The target is the Histone acetyltransferase Rv0428c-like SH3 domain-containing protein from Micrococcales.

Target sequence: MSDARANALQIGTRVTVRHRIDDDSHSLTDALGEVVALDDAAVMVRTRRGDVRISLAAVVAVRQVPPAPPRRAPRQPPQP

Starting antibody Fv, numbered sequentially along each chain: VH: QVQLQESGAELVRPGASVKLSCKASGYTFTNYFINWVKQRPGQGLEWIGNIYPGNGDTNYNQKFKDKATLTVDKSSNTAYIQLSSPTSEDSAVYYCTRVFREDRYWGQGTTLTVSA VL: DIQLTQSPALMSASPGEKVTMTCSASSSIDDVYWYQQKPRSSPKPWIYLTSKLLSGVPARFSGSGSGTSYSLTISSMEAEDAATYYCQQGQFDRITFGGGTKLELK

Modelled complex:
């Protein structure tokens, strides 16, 4: 992984991480969420569906994104 | 200041399961993987695996998958390595580490001796 | 899995000599990390991201390389540099170490 991609990964930032999903294809997917852990080999991204471990070697692009929108309160049903 | 404080030296008999600890301080424990590294006397360094403290997710070197179990206790900021059915081949210094780029922290090492 | 091969396994140098040791990867990697280890001590981080010196590391040390070939160089050997040096990489969600180069004072 290049220095530029590693520099974009910072604990607590919200990112889109585009990464390879297998060895033999150009198949790519995005993980959208907060960077919650790092080491020399991997990043953990907290997405809406859970924490996703991504090998840093599989990372193609990292983009910092705006904070997630606030969750909307559940709609109250109309009063009769 | 980041510190990784490992448990003291252990002497065990073959087959007696053993659990070594690594207490982290000076940072947010769940923000970094904890790696474990083995070094036999007079030999090189072997990566055992790592653990994400946030949910306990582990990644093991295949050589150690049936030997080592990595766990954490988030309430005490402590990582553990448990070695099953130890033999003399498991006699080594065990290090816990937190490494990312310039931030490279190593515990002082725990010497495990497995004596017949 | 990526294997790191360090060469030579054992070398010696007199004070003032230039020292170069190598770390070869079985396939292309982005960076290596170097550690210095003296007897009865834990490994000390020495060089990160191939060429950047950790704080307190003397300026006579340098690192270089790319792809599959990396090196650590001491421009002028000093007695305190006698140690074993390990390289490390973190490609493919795995950390691996080279076998080490033991550098002795001649």
């Amino acid at each position: 992984m290049s220095d530029a991609r590693a520099n974009a990964l910072q604990i607590g930032t919200r990112v889109t991480v585009r990464h390879r999903i297998d060895d033999d294809s150009h198949s790519l997917t995005d993980a959208l969420g907060e960077v919650v852990a790092l080491d020399d080999a991997a990043v953990m991204v907290r997405t809406r569906r859970g924490d996703v471990r991504i090998s840093l070697a599989a990372v193609v692009a990292v983009r910092q994104v705006p904070p997630a929108p606030p969750r909307r309160a559940p709609r109250q049903p109309p009063q009769p | 200041q980041v510190q990784l404080q490992e448990s003291g030296a252990e002497l065990v008999r073959p087959g007696a399961s053993v659990k070594l600890s690594c207490k982290a301080s000076g940072y947010t424990f769940t923000n970094y993987f904890i790696n474990w590294v083995k070094q036999r006397p007079g030999q090189g360094l072997e990566w055992i695996g790592n653990i994400y403290p946030g949910n306990g997710d582990t990644n093991y070197n295949q050589k150690f998958k049936d030997k080592a179990t990595l766990t954490v206790d988030k309430s005490s900021n402590t990582a553990y390595i448990q070695l099953s059915s130890p033999t003399s081949e498991d006699s080594a210094v065990y290090y816990c580490t937190r490494v990312f780029r310039e931030d490279r922290y190593w515990g002082q090492g725990t010497t495990l001796t497995v004596s017949a | 899995d990526i294997q790191l091969t360090q060469s030579p396994a054992l070398m010696s140098a007199s004070p003032g000599e230039k020292v170069t040791m190598t770390c070869s990867a079985s396939s292309s990697i982005d960076d290596v990390y170097w550690y210095q280890q003296k007897p009865r001590s834990s490994p000390k981080p020495w060089i990160y991201l191939t060429s950047k010196l950790l704080s307190g590391v003397p300026a006579r040390f340098s690192g270089s390389g790319s792809g599959t070939s990396y090196s650590l160089t001491i421009s002028s050997m000093e007695a305190e540099d006698a140690a074993t040096y390990y390289c490390q990489q973190g490609q493919f969600d795995r950390i691996t170490f080279g076998g080490g180069t033991k550098l002795e004072l001649k």

Every structure and outcome here comes from prediction, and no affinity was measured.

## Candidate 1

We began with VH Arg101Lys/Arg104Gly and VL Asp31Asn. Arg101 touched target Ala6, Asn7 and Asp40, Arg104 formed a salt bridge with Asp40, and Asp31 sat near the like-charged target Asp3.

Computed binding went down sharply, and no reliable pose emerged. Losing the arginines around Asp40 may have outweighed any relief from repulsion.

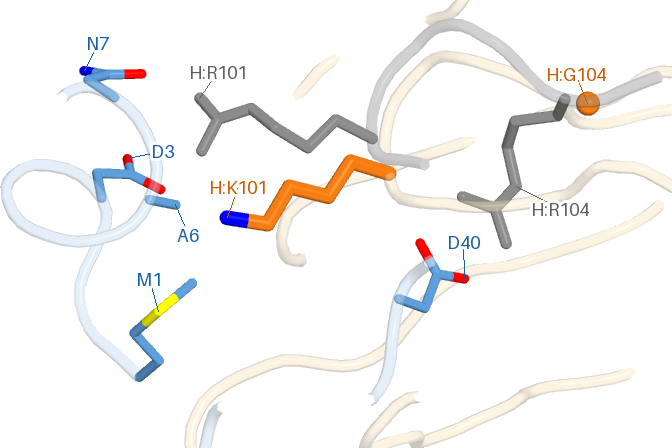
VH Arg101Lys/Arg104Gly overlaid on the parent pose near target Ala6, Asn7 and Asp40, with old side chains gray, new ones orange and target residues blue. Each close-up shows one of several predicted models, with close polar atoms joined by dashes; the description keeps to bonds found in a majority of the models.

## Candidate 2

Next came VH Tyr32Ser and VL Asp31Glu/Arg94Met. Tyr32 brushed target Ile11, Ala37 and Leu38, Asp31 lay near Asp3, and Arg94 grazed Ala41.

The predicted loss was large, and the complex could not be placed with confidence. Glutamate kept the negative charge, but such light contacts hardly explain so big a drop.

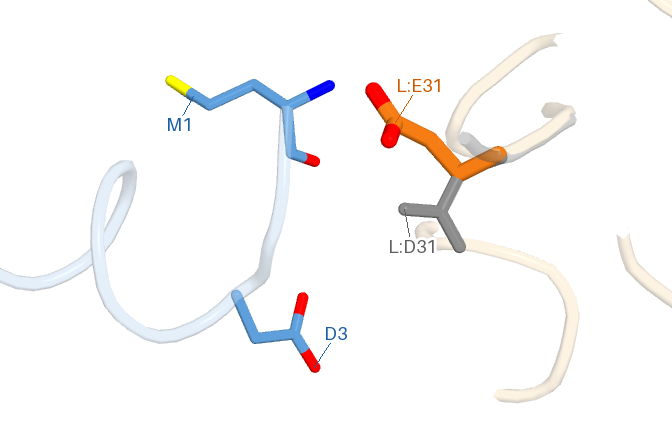
VL Asp31Glu overlaid on the parent pose near target Met1 and Asp3.

## Candidate 3

VH Tyr52Arg/Asn55Gln altered CDR-H2. Tyr52 lay against target Val36, Ala37, Met44 and Asp51 and hydrogen-bonded to Arg46 and Asp51, while Asn55 just reached Asp51.

This candidate scored far below the parent sequence, with no dependable pose. Arginine probably suited the nonpolar patch poorly and may have repelled target Arg46.

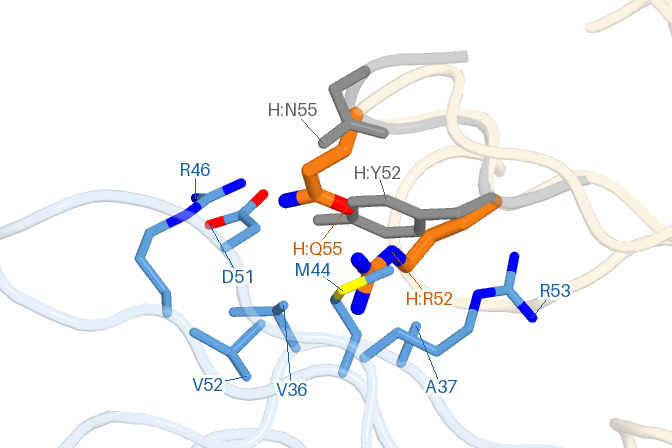
VH Tyr52Arg/Asn55Gln overlaid on the parent pose near target Met44, Arg46 and Asp51.

## Candidate 4

Here the changes were VH Asn31Asp/Phe33Gly/Phe100Leu. Asn31 touched target Ile11 and shared a backbone hydrogen bond with Leu38. Phe33 covered Ala37, Leu38, Asp39, Ala42, Met44 and Arg53, and Phe100 rested on Leu38 and Asp39.

The combination was computed to be strongly unfavorable, and its pose was uncertain. Removing both rings probably hollowed out the center of the interface.

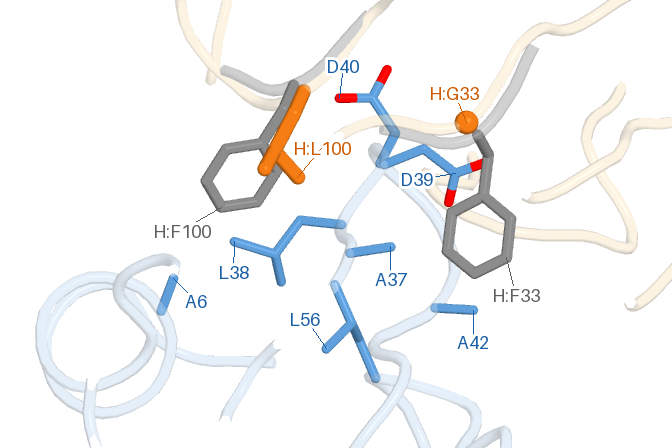
VH Phe33Gly/Phe100Leu overlaid on the parent pose near target Ala37, Leu38, Asp39 and Ala42.

## Candidate 5

VL Asp30Tyr/Asp31Gln/Gln91Met followed. Asp30 touched target Met1 and hydrogen-bonded to its backbone, Asp31 neighbored Asp3, and Gln91 leaned on Ala57.

Computed binding fell steeply, leaving no trustworthy pose. Two bulkier, less polar side chains may have fitted badly, but the cause remained unclear.

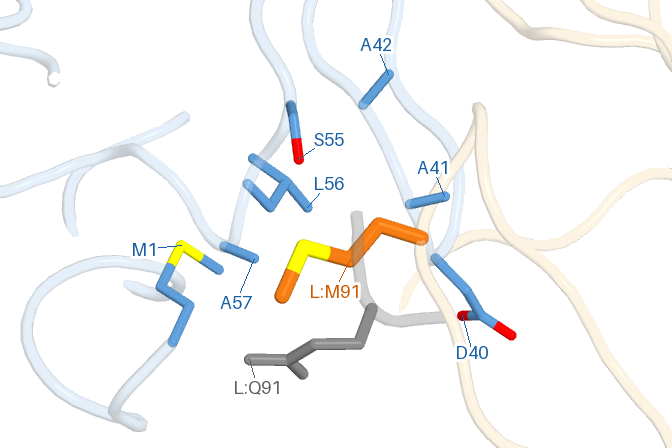
VL Gln91Met overlaid on the parent pose near target Ser55, Leu56 and Ala57.

## Candidate 6

VH Asn31Phe/Tyr52Phe replaced the asparagine beside target Ile11 and Leu38 and the tyrosine that hydrogen-bonded to Arg46 and Asp51.

The result was a large predicted loss. Phe31 still touched Ile11 but lacked the backbone bond to Leu38. Phe52 kept the packing on Val36, Ala37 and Met44 but, with no hydroxyl, gave up its hydrogen bonds. VH Asn55 picked up Asp51, amid other shifts. Packing alone seemed insufficient at position 52, although Phe31 may have shared the blame.

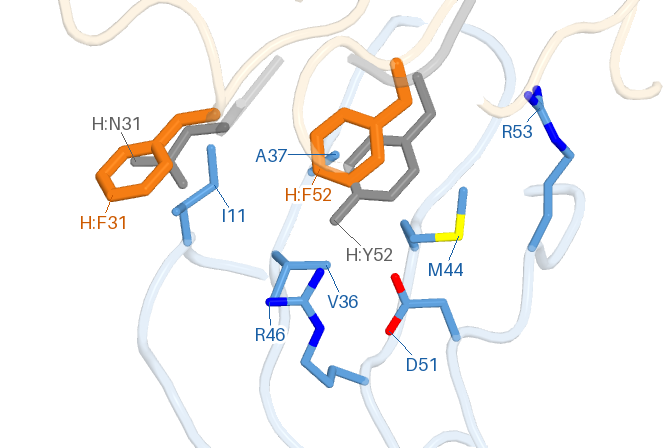
VH Asn31Phe/Tyr52Phe near target Ile11, Met44, Arg46 and Asp51.

## Candidate 7

This candidate carried VH Phe33Asn/Asn59Thr and VL Gln88Leu. Phe33 spanned the target surface around Ala37 and Met44, Asn59 skimmed Arg53, and Gln88 hydrogen-bonded to Asp40.

It scored well below the parent sequence, and no convincing pose was found. Asparagine probably could not replace the broad ring, and leucine's side chain could not hydrogen-bond to Asp40.

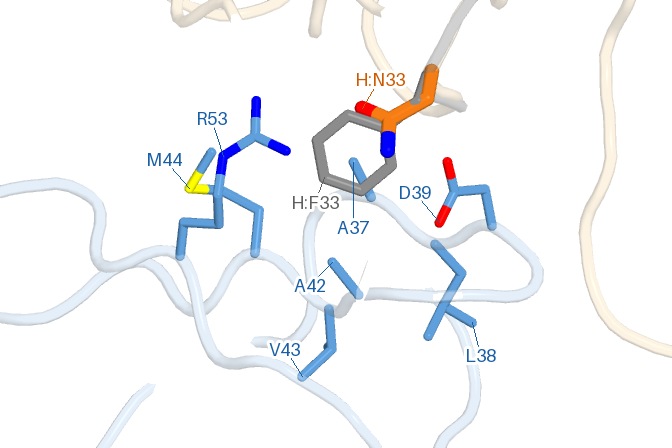
VH Phe33Asn overlaid on the parent pose near target Ala37, Ala42, Met44 and Arg53.

## Candidate 8

VH Tyr52Glu was combined with VL Asp30Arg/Leu49Lys. Tyr52 linked target Arg46 and Asp51, Asp30 held Met1, and Leu49 only just met Asp3.

Computed binding dropped heavily. Glu52 still touched Ala37 and Met44 but lost the hydrogen bonds and brought a negative charge next to Asp51. Arg30 scarcely reached Met1, while Lys49 gained a salt bridge with Asp3. That bridge apparently could not offset the repulsion and lost bonds.

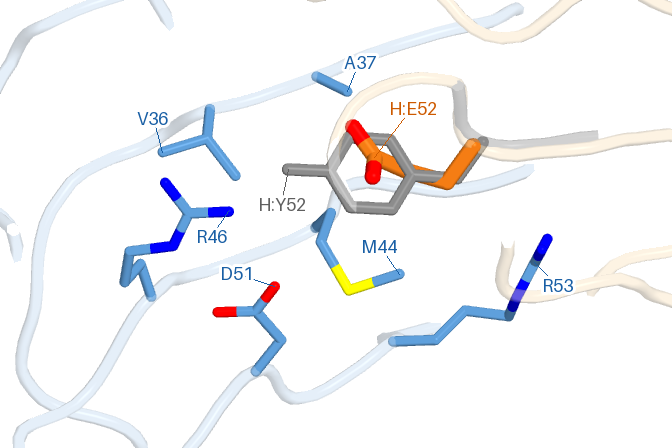
VH Tyr52Glu near target Met44, Arg46 and Asp51.

## Candidate 9

We then came to VH Asn31Trp/Phe100Ile/Arg104Asn. Asn31 contacted target Ile11 and Leu38, Phe100 lay over Leu38 and Asp39, and Arg104 paired with Asp40.

These changes were computed to be highly unfavorable, with no reliable placement. Crowding by tryptophan, the missing ring and the lost positive charge were all plausible causes.

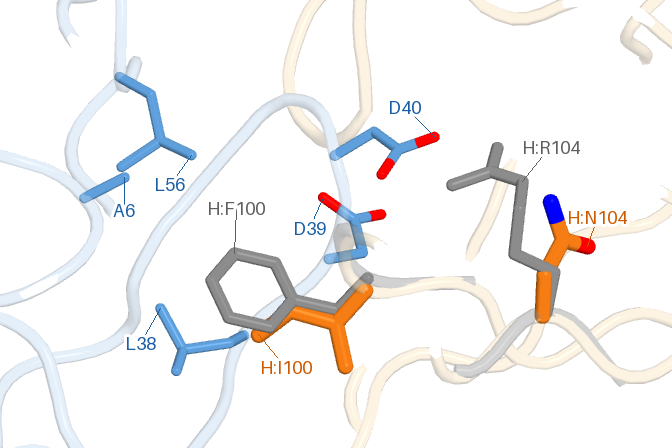
VH Phe100Ile/Arg104Asn overlaid on the parent pose near target Leu38, Asp39 and Asp40.

## Candidate 10

In VH Phe33Leu/Phe100Glu with VL Asp31Trp, both of the original rings touched target Leu38 and Asp39, and the aspartate sat near Asp3.

A large predicted loss followed, and the pose was unresolved. Leucine offered less surface than phenylalanine, and Glu100 would probably have faced repulsion from target Asp39 and Asp40.

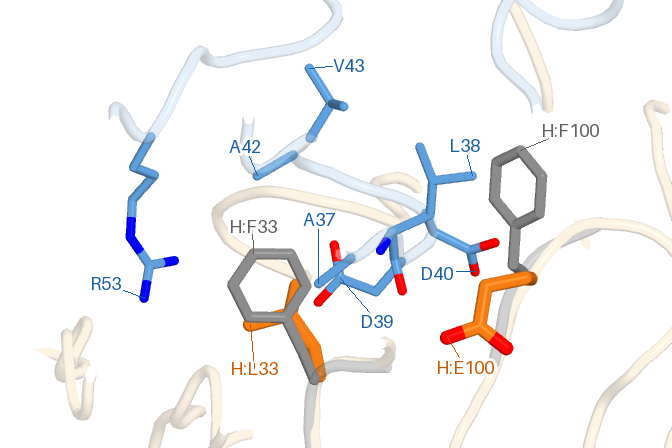
VH Phe33Leu/Phe100Glu overlaid on the parent pose near target Leu38, Asp39 and Asp40.

## Candidate 11

VH Asn31Asp/Val99Glu changed two residues that made backbone hydrogen bonds, Asn31 with target Leu38 and Val99 with Asp40. Val99 also pressed against Asp40.

The pair scored far below the parent sequence and yielded no confident structure. Added negative charge, especially beside Asp40, was the likely problem.

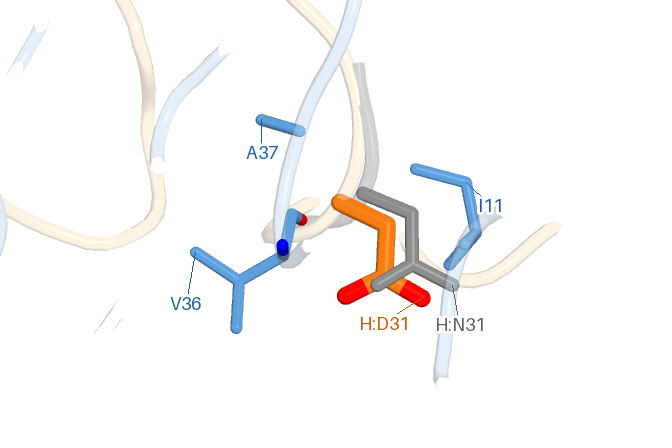
VH Asn31Asp overlaid on the parent pose near target Ile11, Val36 and Ala37.

## Candidate 12

The changes were VH Thr58Glu and VL Gln91Ile/Asp93Thr. Thr58 grazed target Arg53, Gln91 touched Ala57, and Asp93 made a salt bridge with Arg53 and a backbone hydrogen bond with Ser55.

Computed binding went far down, without a dependable pose. Threonine could not sustain the salt bridge, and a glutamate at the periphery was probably no substitute.

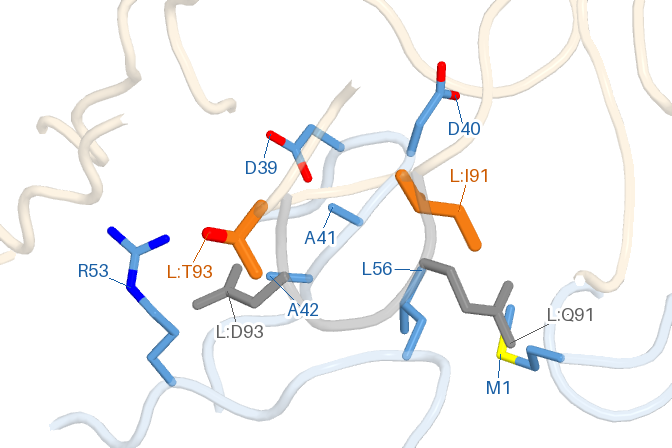
VL Gln91Ile/Asp93Thr overlaid on the parent pose near target Ala42, Arg53 and Leu56.

## Candidate 13

VH Phe100Tyr came with VL Asp31Tyr/Phe92Leu. Phe100 rested on target Leu38 and Asp39, Asp31 lay near Asp3, and Phe92 leaned on Ala57.

This was a predicted gain, and the candidate became the parent sequence. Tyr100 kept the ring's packing, while Tyr31 lay against target Met1 and hydrogen-bonded to its backbone. Leu92 only brushed Ser55 and Ala57, and VH Asn31 lost its backbone bond to Leu38.

Trading repulsion for a contact plausibly helped, though no change was isolated. Neutral residues at VL position 31 had also appeared in losing candidates, so removing the charge did not guarantee a gain.

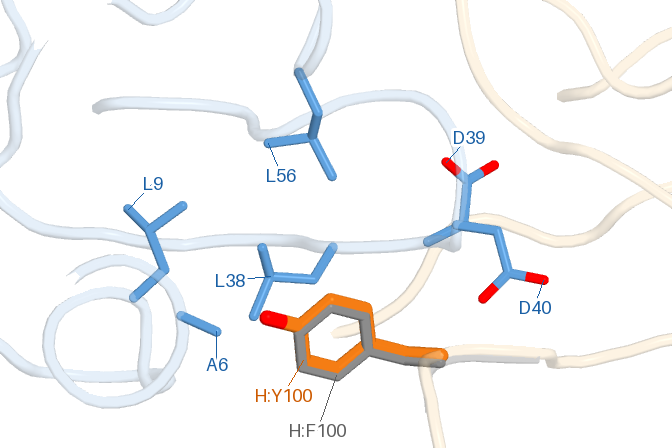
VH Phe100Tyr near target Leu38, Asp39 and Asp40.

## Candidate 14

On this background came VH Asn35Thr and VL Arg94Thr. Asn35 hydrogen-bonded to target Asp39, and Arg94 grazed Ala41.

Computed binding was essentially unchanged, so the parent sequence stayed. Thr35 made only faint contact with Asp39, Thr94 still grazed Ala41, and VH Asp57 gained packing on Met44. The lost hydrogen bond appeared dispensable, or was compensated.

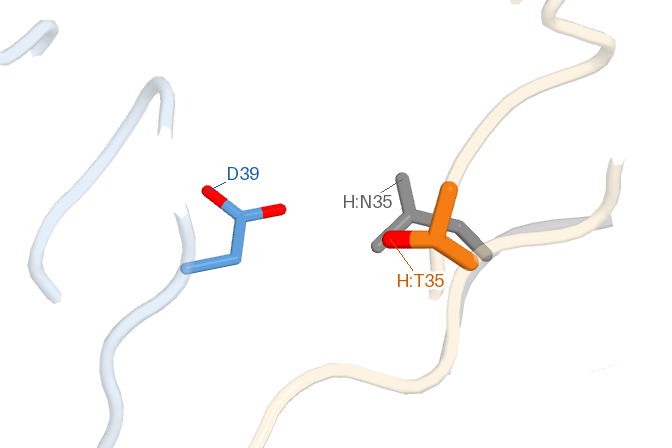
VH Asn35Thr beside target Asp39.

## Candidate 15

VL Gly90Ser/Ile95Arg changed two CDR-L3 residues that each lightly touched target Asp40 and Ala41.

The pair scored above the parent sequence and was carried forward. Ser90 remained a light contact, but Arg95 formed a salt bridge with target Asp39. VH Asn31 hydrogen-bonded to the backbones of Val36 and Leu38, while VH Tyr32 and Phe33 shifted their packing. A positive charge at this acidic patch was the likeliest reason, though serine's share could not be separated.

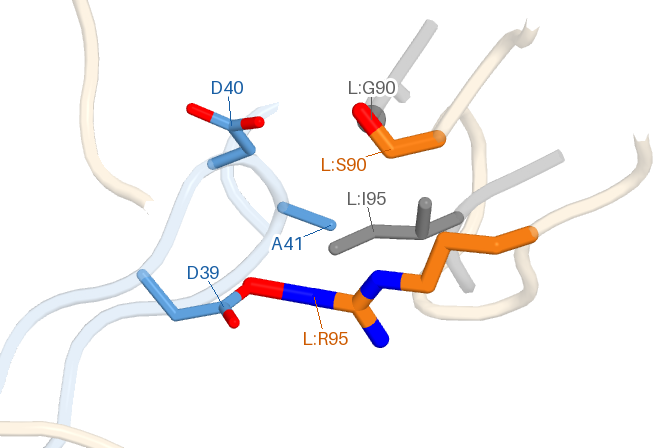
VL Gly90Ser/Ile95Arg near target Asp39, Asp40 and Ala41.

## What the target favors

The best design was candidate 15, carrying VH Phe100Tyr and VL Asp31Tyr/Gly90Ser/Phe92Leu/Ile95Arg. It scored far above the starting antibody, with a confidently predicted interface.

Final sequence: VH: QVQLQESGAELVRPGASVKLSCKASGYTFTNYFINWVKQRPGQGLEWIGNIYPGNGDTNYNQKFKDKATLTVDKSSNTAYIQLSSPTSEDSAVYYCTRVYREDRYWGQGTTLTVSA VL: DIQLTQSPALMSASPGEKVTMTCSASSSIDYVYWYQQKPRSSPKPWIYLTSKLLSGVPARFSGSGSGTSYSLTISSMEAEDAATYYCQQSQLDRRTFGGGTKLELK

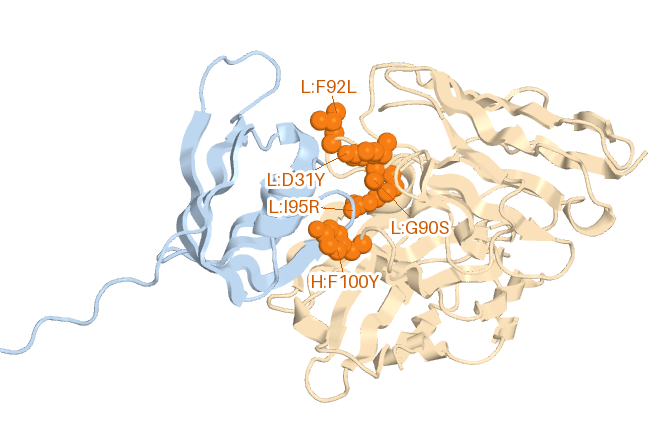
The final complex, with the target pale blue, the binder pale orange and side chains that differ from the start as orange spheres.

The predictions favored aromatic rings at the center: VH Phe33 over target Ala37, Ala42 and Met44, and tyrosine or phenylalanine at VH 100 over Leu38 and Asp39. At VH 52 they favored tyrosine, which both packed and hydrogen-bonded to target Arg46 and Asp51. Small, neutral VH Asn31 and Val99 supplied backbone hydrogen bonds.

Around that center, they favored complementary charge. VL Arg95 paired with target Asp39, VH Arg104 with Asp40, and VH Arg101 with Asp3, while VH Asp57 and VL Asp93 met target Arg53. At the edge, VL Tyr31 held target Met1 without repelling Asp3.

Since changes always came in groups, each preference remains an inference. Taken together, the predictions argued against removing the central rings, dropping the hydroxyl of VH Tyr52, breaking the salt bridges to target Asp40 and Arg53, or placing acidic side chains beside target Asp39, Asp40 or Asp51.